Replacements in an antibody Fv modelled against a Bacillaceae acylphosphatase

The starting design is an antibody Fv with no reliably predicted position on its target, an acylphosphatase from Bacillaceae. All structures and outcomes here are computed, and none has been checked by experiment.

Target: MKTIHLIVHGHVQGVGFRYFAQTAALSEKVSGWVKNKEDGTVEAVAQGTENQLQSFVHTLRSGNRYARVEEIKVREADQNQAYADFKIIR

Starting Fv: VH: QVQLVQSGAEVKKPGASVKVSCKASGYTFTKAYMNWVRQAPGQGLEWMGDIFPLSGKTQYDKKFQGRVTMTRDTSISTAYMELSRLRSDDTAVYYCARQPFSIYSTGFMDVWGQGTTVTVSS VL: DIQMTQSPSFLSASVGDRVTITCRASQGINKKLAWYQQKPEKAPKRLIYAASNLQSGVPSRFSGSGSGTEFTLTISSLQPEDFATYYCQQIFIYPYTFGQGTKLEIK

Binder residues carry H: or L: for the heavy or light chain and are numbered sequentially along each. Residues without a prefix belong to the target. Each variant is made from the parent, the best design so far.

L:N53T, in CDR-L2, leaves predicted binding about the same. One small polar side chain replaces another, and the Fv still has no dependable placement, so the parent stays.

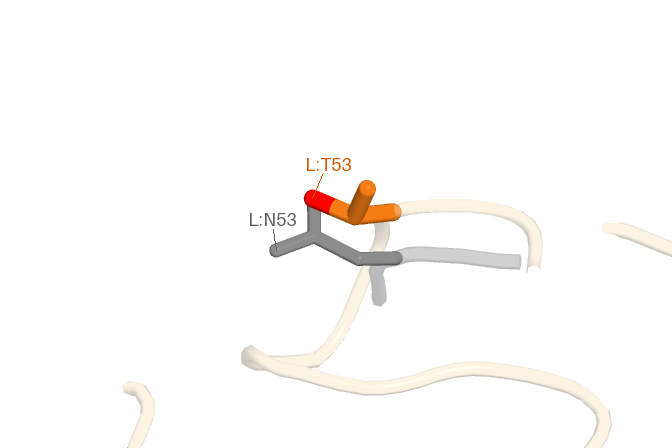
L:N53T, with no target residue near enough to draw; close-ups show old side chains in gray, new ones in orange and target residues in blue. These views use one predicted model apiece and draw its polar contacts as dashes; the description keeps to bonds found in a majority of the models.

H:Y33S, in CDR-H1, is predicted to boost binding greatly. The Fv now takes a defined position, with the serine hydrogen bonding to H58 on a target helix. Plausibly the tyrosine ring is too bulky to let that helix approach. This variant becomes the parent.

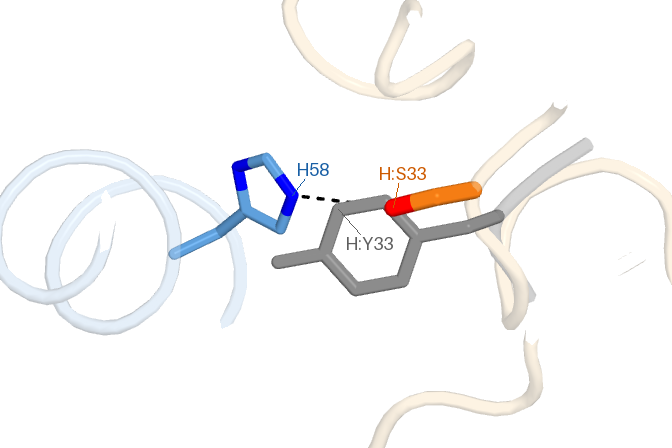
H:Y33S beside target H58.

H:S33E, H:F52L, H:S105D and L:Y94D together come out far behind in the prediction. In the parent, H:S33 bonds to H58, H:F52 lies against Q54 and H58, and L:Y94 rests on S62, while H:S105 has no stable partner. With two rings removed and three negative charges added, the placement becomes uncertain again, and no single replacement can be blamed.

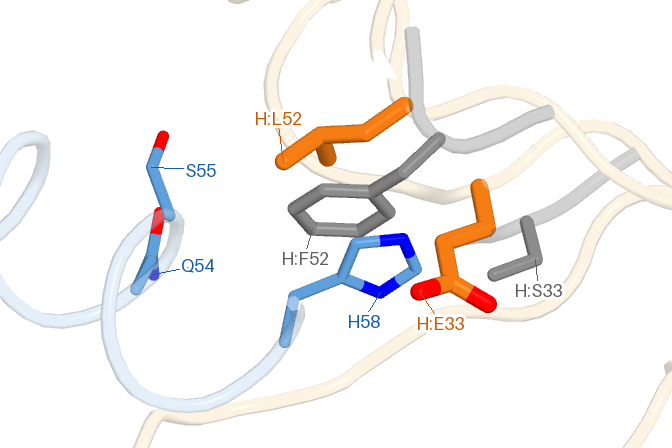
H:F52L and H:S33E with target Q54, S55 and H58.

H:F101Y, L:K32L, L:I93R and L:Y94R are expected to hurt badly as a set. In CDR-H3, the new tyrosine hydrogen bonds to the helix but gives up the phenylalanine's nonpolar contact with V57. L:L32 cannot keep the lysine's salt bridge to E71, L:R93 brings a like charge close to R68, and L:R94 only grazes H58 and S62. A new salt bridge from H:K31 to E50 apparently cannot compensate.

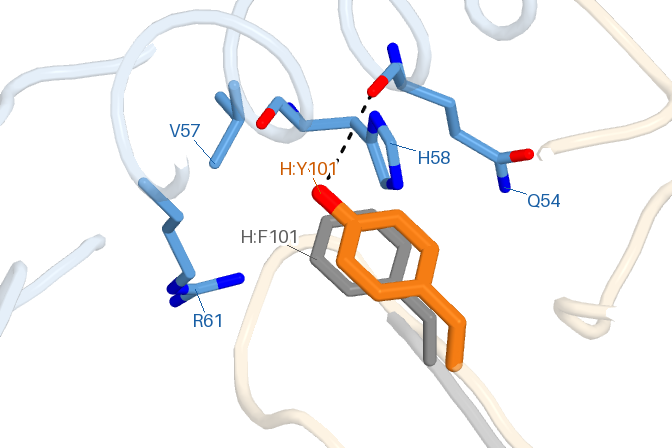
H:F101Y with target Q54, V57, H58 and R61.

The variant carrying H:L54F, H:S55V, H:Q59L and L:Y94D ranks much lower. In CDR-H2, H:F54 lies against E28 and S55, whereas the leucine covers N51 and Q54. S62 loses both the hydrogen bond from H:Q59 to its backbone and the ring of L:Y94. H:I103 also leaves V57 for E50 and L53, suggesting that the Fv shifts along the helix.

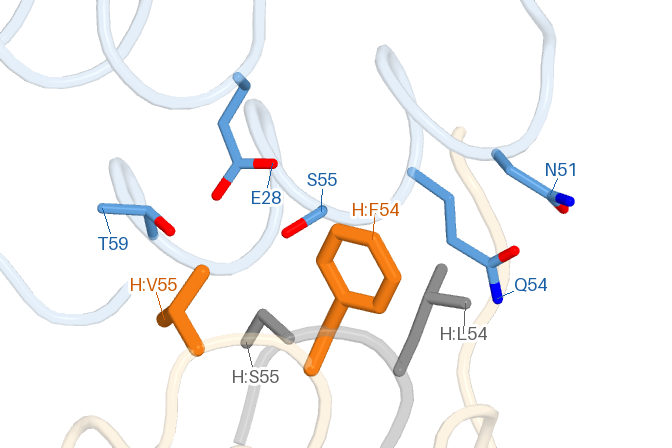
H:L54F and H:S55V with target E28, N51, Q54, S55 and T59.

For H:F52P alone, the predicted effect is strongly negative. Proline keeps this CDR-H2 position against H58 but loses Q54. Both H:F101 and H:I103 come off V57, so the phenylalanine probably helps seat the helix against CDR-H3 as well.

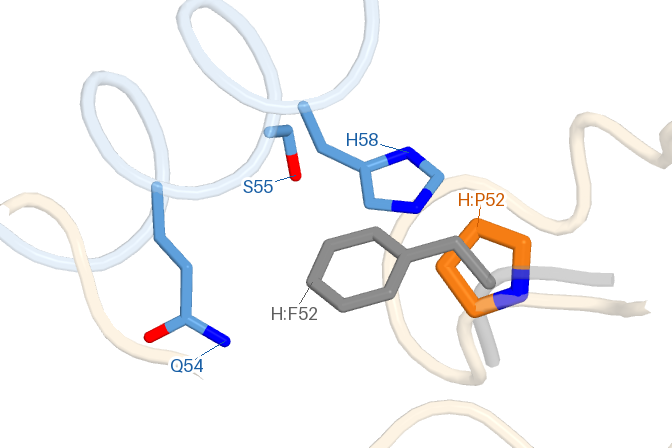
H:F52P with target Q54, S55 and H58.

Combining H:S55N, H:S105T, H:T106D and L:F92L is expected to help. H:N55 hydrogen bonds to S55, which the shorter serine hardly reaches. H:T105 has no lasting contact, H:D106 loses the threonine's bond to R61, and L:L92 keeps the contact with E70. Elsewhere, new hydrogen bonds join H:K57 to T59, H:Y104 to E76 and L:Q27 to R68. This wider polar network may explain the gain, and all four replacements carry forward.

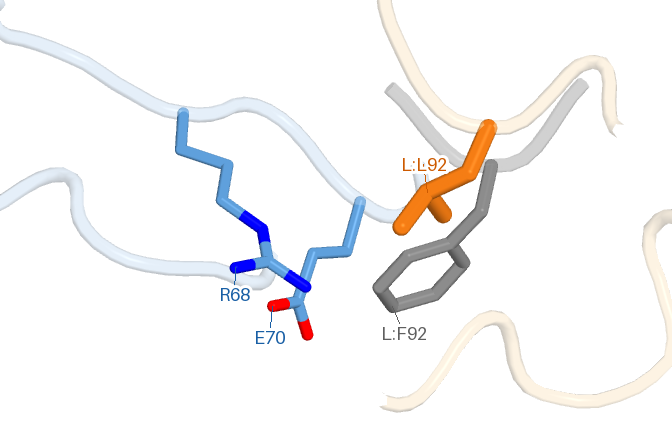
L:F92L with target R68 and E70.

H:N55T with H:F101R ranks lower than this new parent. The threonine touches S55 without bonding to it. The arginine still meets H58 and makes a backbone hydrogen bond to Q54, but leaves V57, while H:I103 loses V57 and V74. A charged side chain seems ill suited to that nonpolar patch, though the two replacements cannot be separated.

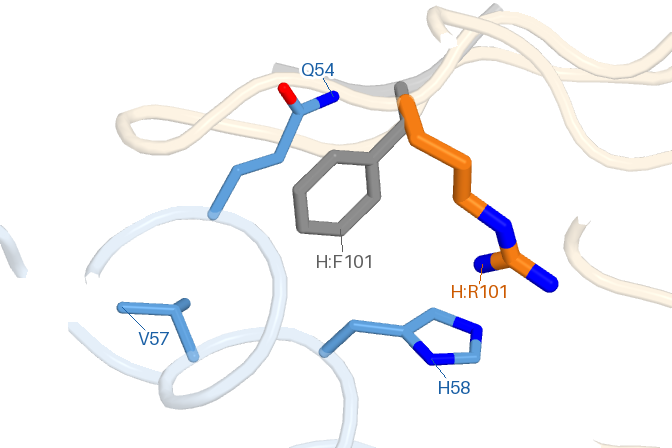
H:F101R with target Q54, V57 and H58.

L:G28W, in CDR-L1, is neutral in the prediction. Tryptophan reaches E70, where glycine has no regular contact, but laying a ring against a charged side chain seems to add little. The parent is kept.

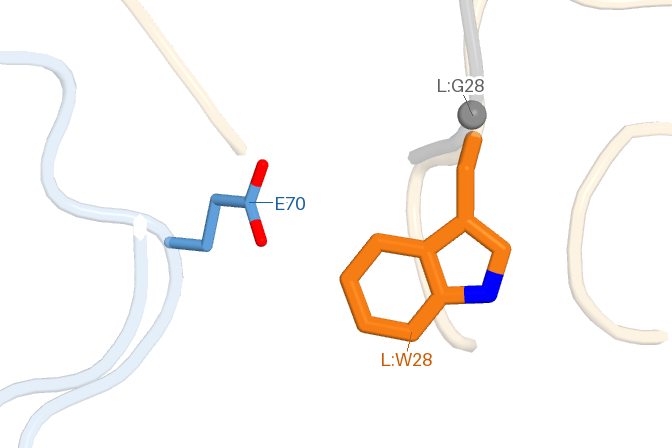
L:G28W beside target E70.

H:F52L plus H:K57E is predicted to diminish binding sharply. Leucine only brushes the H58 that phenylalanine rests on. The charge reversal removes the salt bridge to E28 and the hydrogen bond to T59, and H:E57 bonds to S27 instead. CDR-H3 again loses V57.

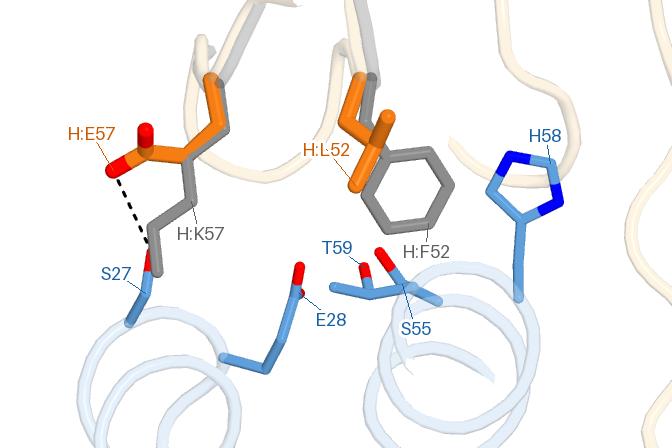
H:F52L and H:K57E with target S27, E28, S55, H58 and T59, the old binder superposed on the new pose.

H:K31D, H:S33G, H:F52Y and L:Y94N jointly rank far lower. H:D31 stays as marginal as the lysine, H:G33 loses the bond to H58, and L:N94 loses S62. H:Y52 keeps a ring on H58 and bonds to Q54, yet H:F101 and H:I103 both leave V57. The added bond seems poor payment for that packing.

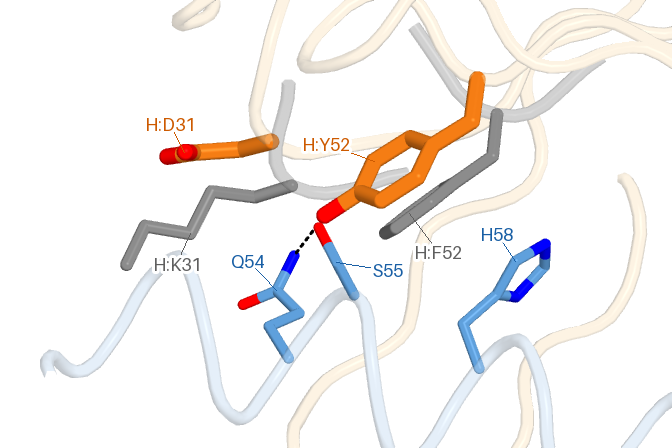
H:F52Y and H:K31D with target Q54, S55 and H58.

H:P53T with L:I93F comes out ahead in the prediction, and both pass into the parent. Neither H:P53 nor H:T53 holds a target contact, and L:F93, in CDR-L3, lies against R68 as the isoleucine does. A ring may suit arginine's flat guanidinium group, or removing proline may relax CDR-H2, but the contacts do not settle it. The hydrogen bonds from H:S33 to H58 and from L:K32 to the E70 backbone actually disappear, so the serine's value may lie mainly in its small size.

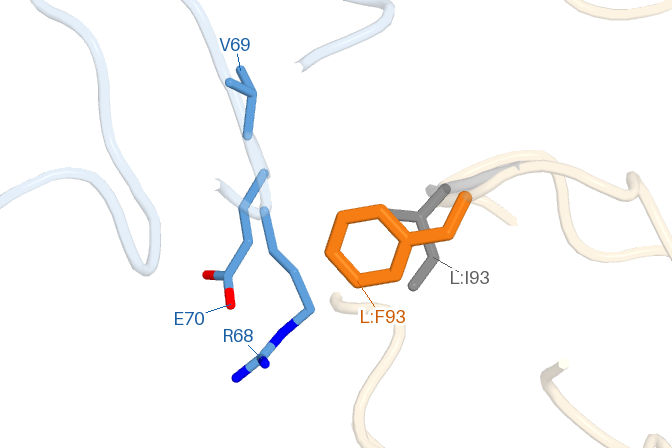
L:I93F with target R68, V69 and E70.

The predicted effect of H:K31S, H:P100K, H:T105S and L:F93G is large and negative. Glycine gives up the contact with R68. H:K100 finds no partner, and losing the proline may reshape CDR-H3, where H:F101 leaves V57 and H:I103 leaves V57 and V74. Backbone hydrogen bonds, gained between H:S31 and Q54 and kept between H:S105 and R61, do not offset this.

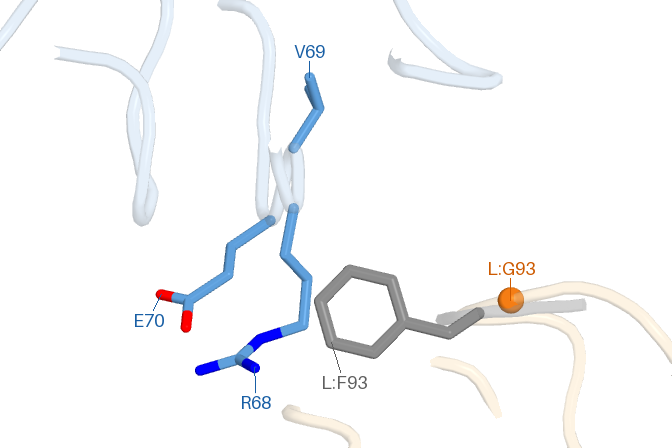
L:F93G with target R68, V69 and E70.

L:K32Y, in CDR-L1, is expected to hurt considerably. The lysine only skims E70, and the tyrosine skims E70 and E71, so direct contacts explain little. A positive charge near these glutamates may matter even without a salt bridge. The bond from H:N55 to S55 is also lost.

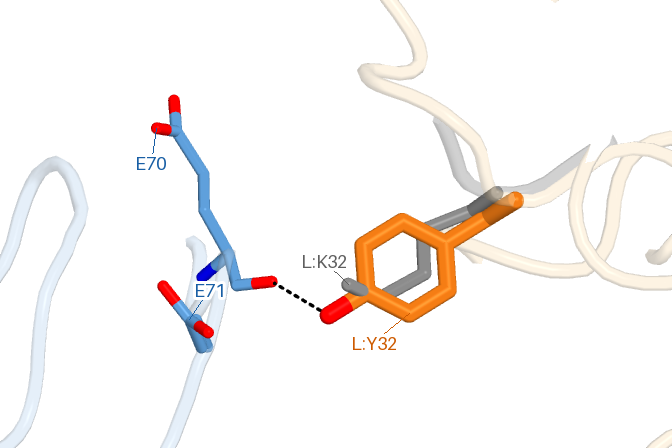
L:K32Y with target E70 and E71.

H:T105S alone ranks about level with the parent and is not kept. Its backbone hydrogen bond to R61 fades to a light touch, while L:F93 gains contact with E70. This suggests that the earlier drop involving H:T105S owes more to its three companions.

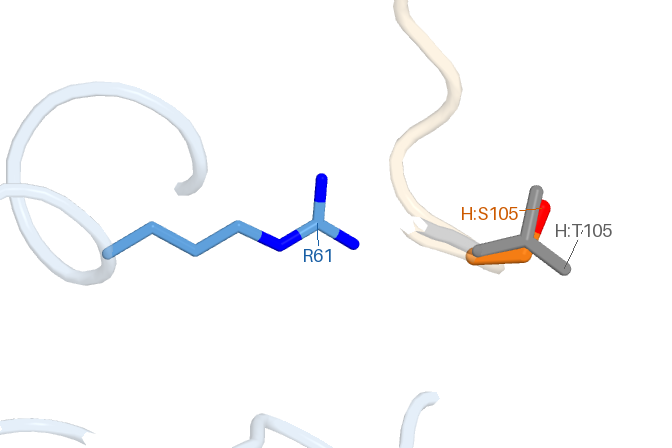
H:T105S beside target R61.

The best design therefore carries H:Y33S, H:P53T, H:S55N, H:S105T, H:T106D, L:F92L and L:I93F. It ranks far higher than the start and has a confidently predicted interface.

Final Fv: VH: QVQLVQSGAEVKKPGASVKVSCKASGYTFTKASMNWVRQAPGQGLEWMGDIFTLNGKTQYDKKFQGRVTMTRDTSISTAYMELSRLRSDDTAVYYCARQPFSIYTDGFMDVWGQGTTVTVSS VL: DIQMTQSPSFLSASVGDRVTITCRASQGINKKLAWYQQKPEKAPKRLIYAASNLQSGVPSRFSGSGSGTEFTLTISSLQPEDFATYYCQQILFYPYTFGQGTKLEIK

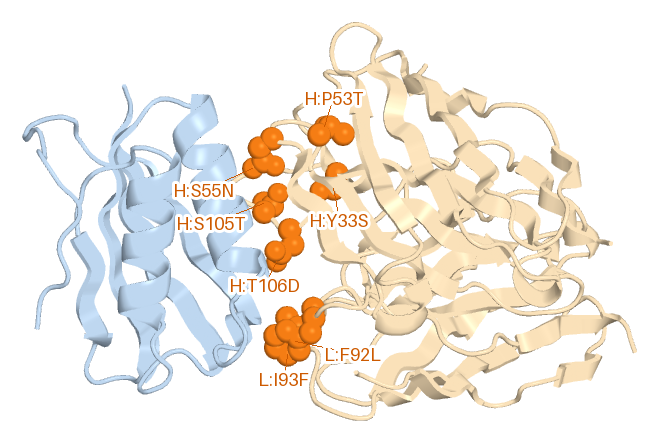
The final complex, with the target pale blue, the binder pale orange and side chains that differ from the start as orange spheres.

The predictions favor a nonpolar core against the target helix and its neighboring strands. Aromatic H:F52 meets H58, H:F101 covers Q54, V57 and H58, and H:L54 lies on N51 and Q54. Aliphatic H:I103 reaches I4, Q54, V57 and V74, and H:Y104 rests on V74 and R75. A small side chain at H:33 appears to make room for this arrangement.

Around that core they favor matched polar groups: H:N55 bonding to S55, positive H:K57 pairing with E28 and T59, and the CDR-H3 backbone holding R61, with which acidic H:D106 forms a salt bridge in the final model. On the light chain they favor lysine at L:32 near the glutamates, L:L92 against E70, and rings at L:93 and L:94 against R68 and S62, although the CDR-L3 evidence comes only from combined replacements.

They disfavor tyrosine at H:33 or L:32 and proline at H:52. Less certainly, they also disfavor leucine at H:52, arginine at H:101 and like charges beside E28 or R68. The most consistent warning is CDR-H3 slipping off V57: every variant in which that happens ranks lower, whatever contacts it gains elsewhere.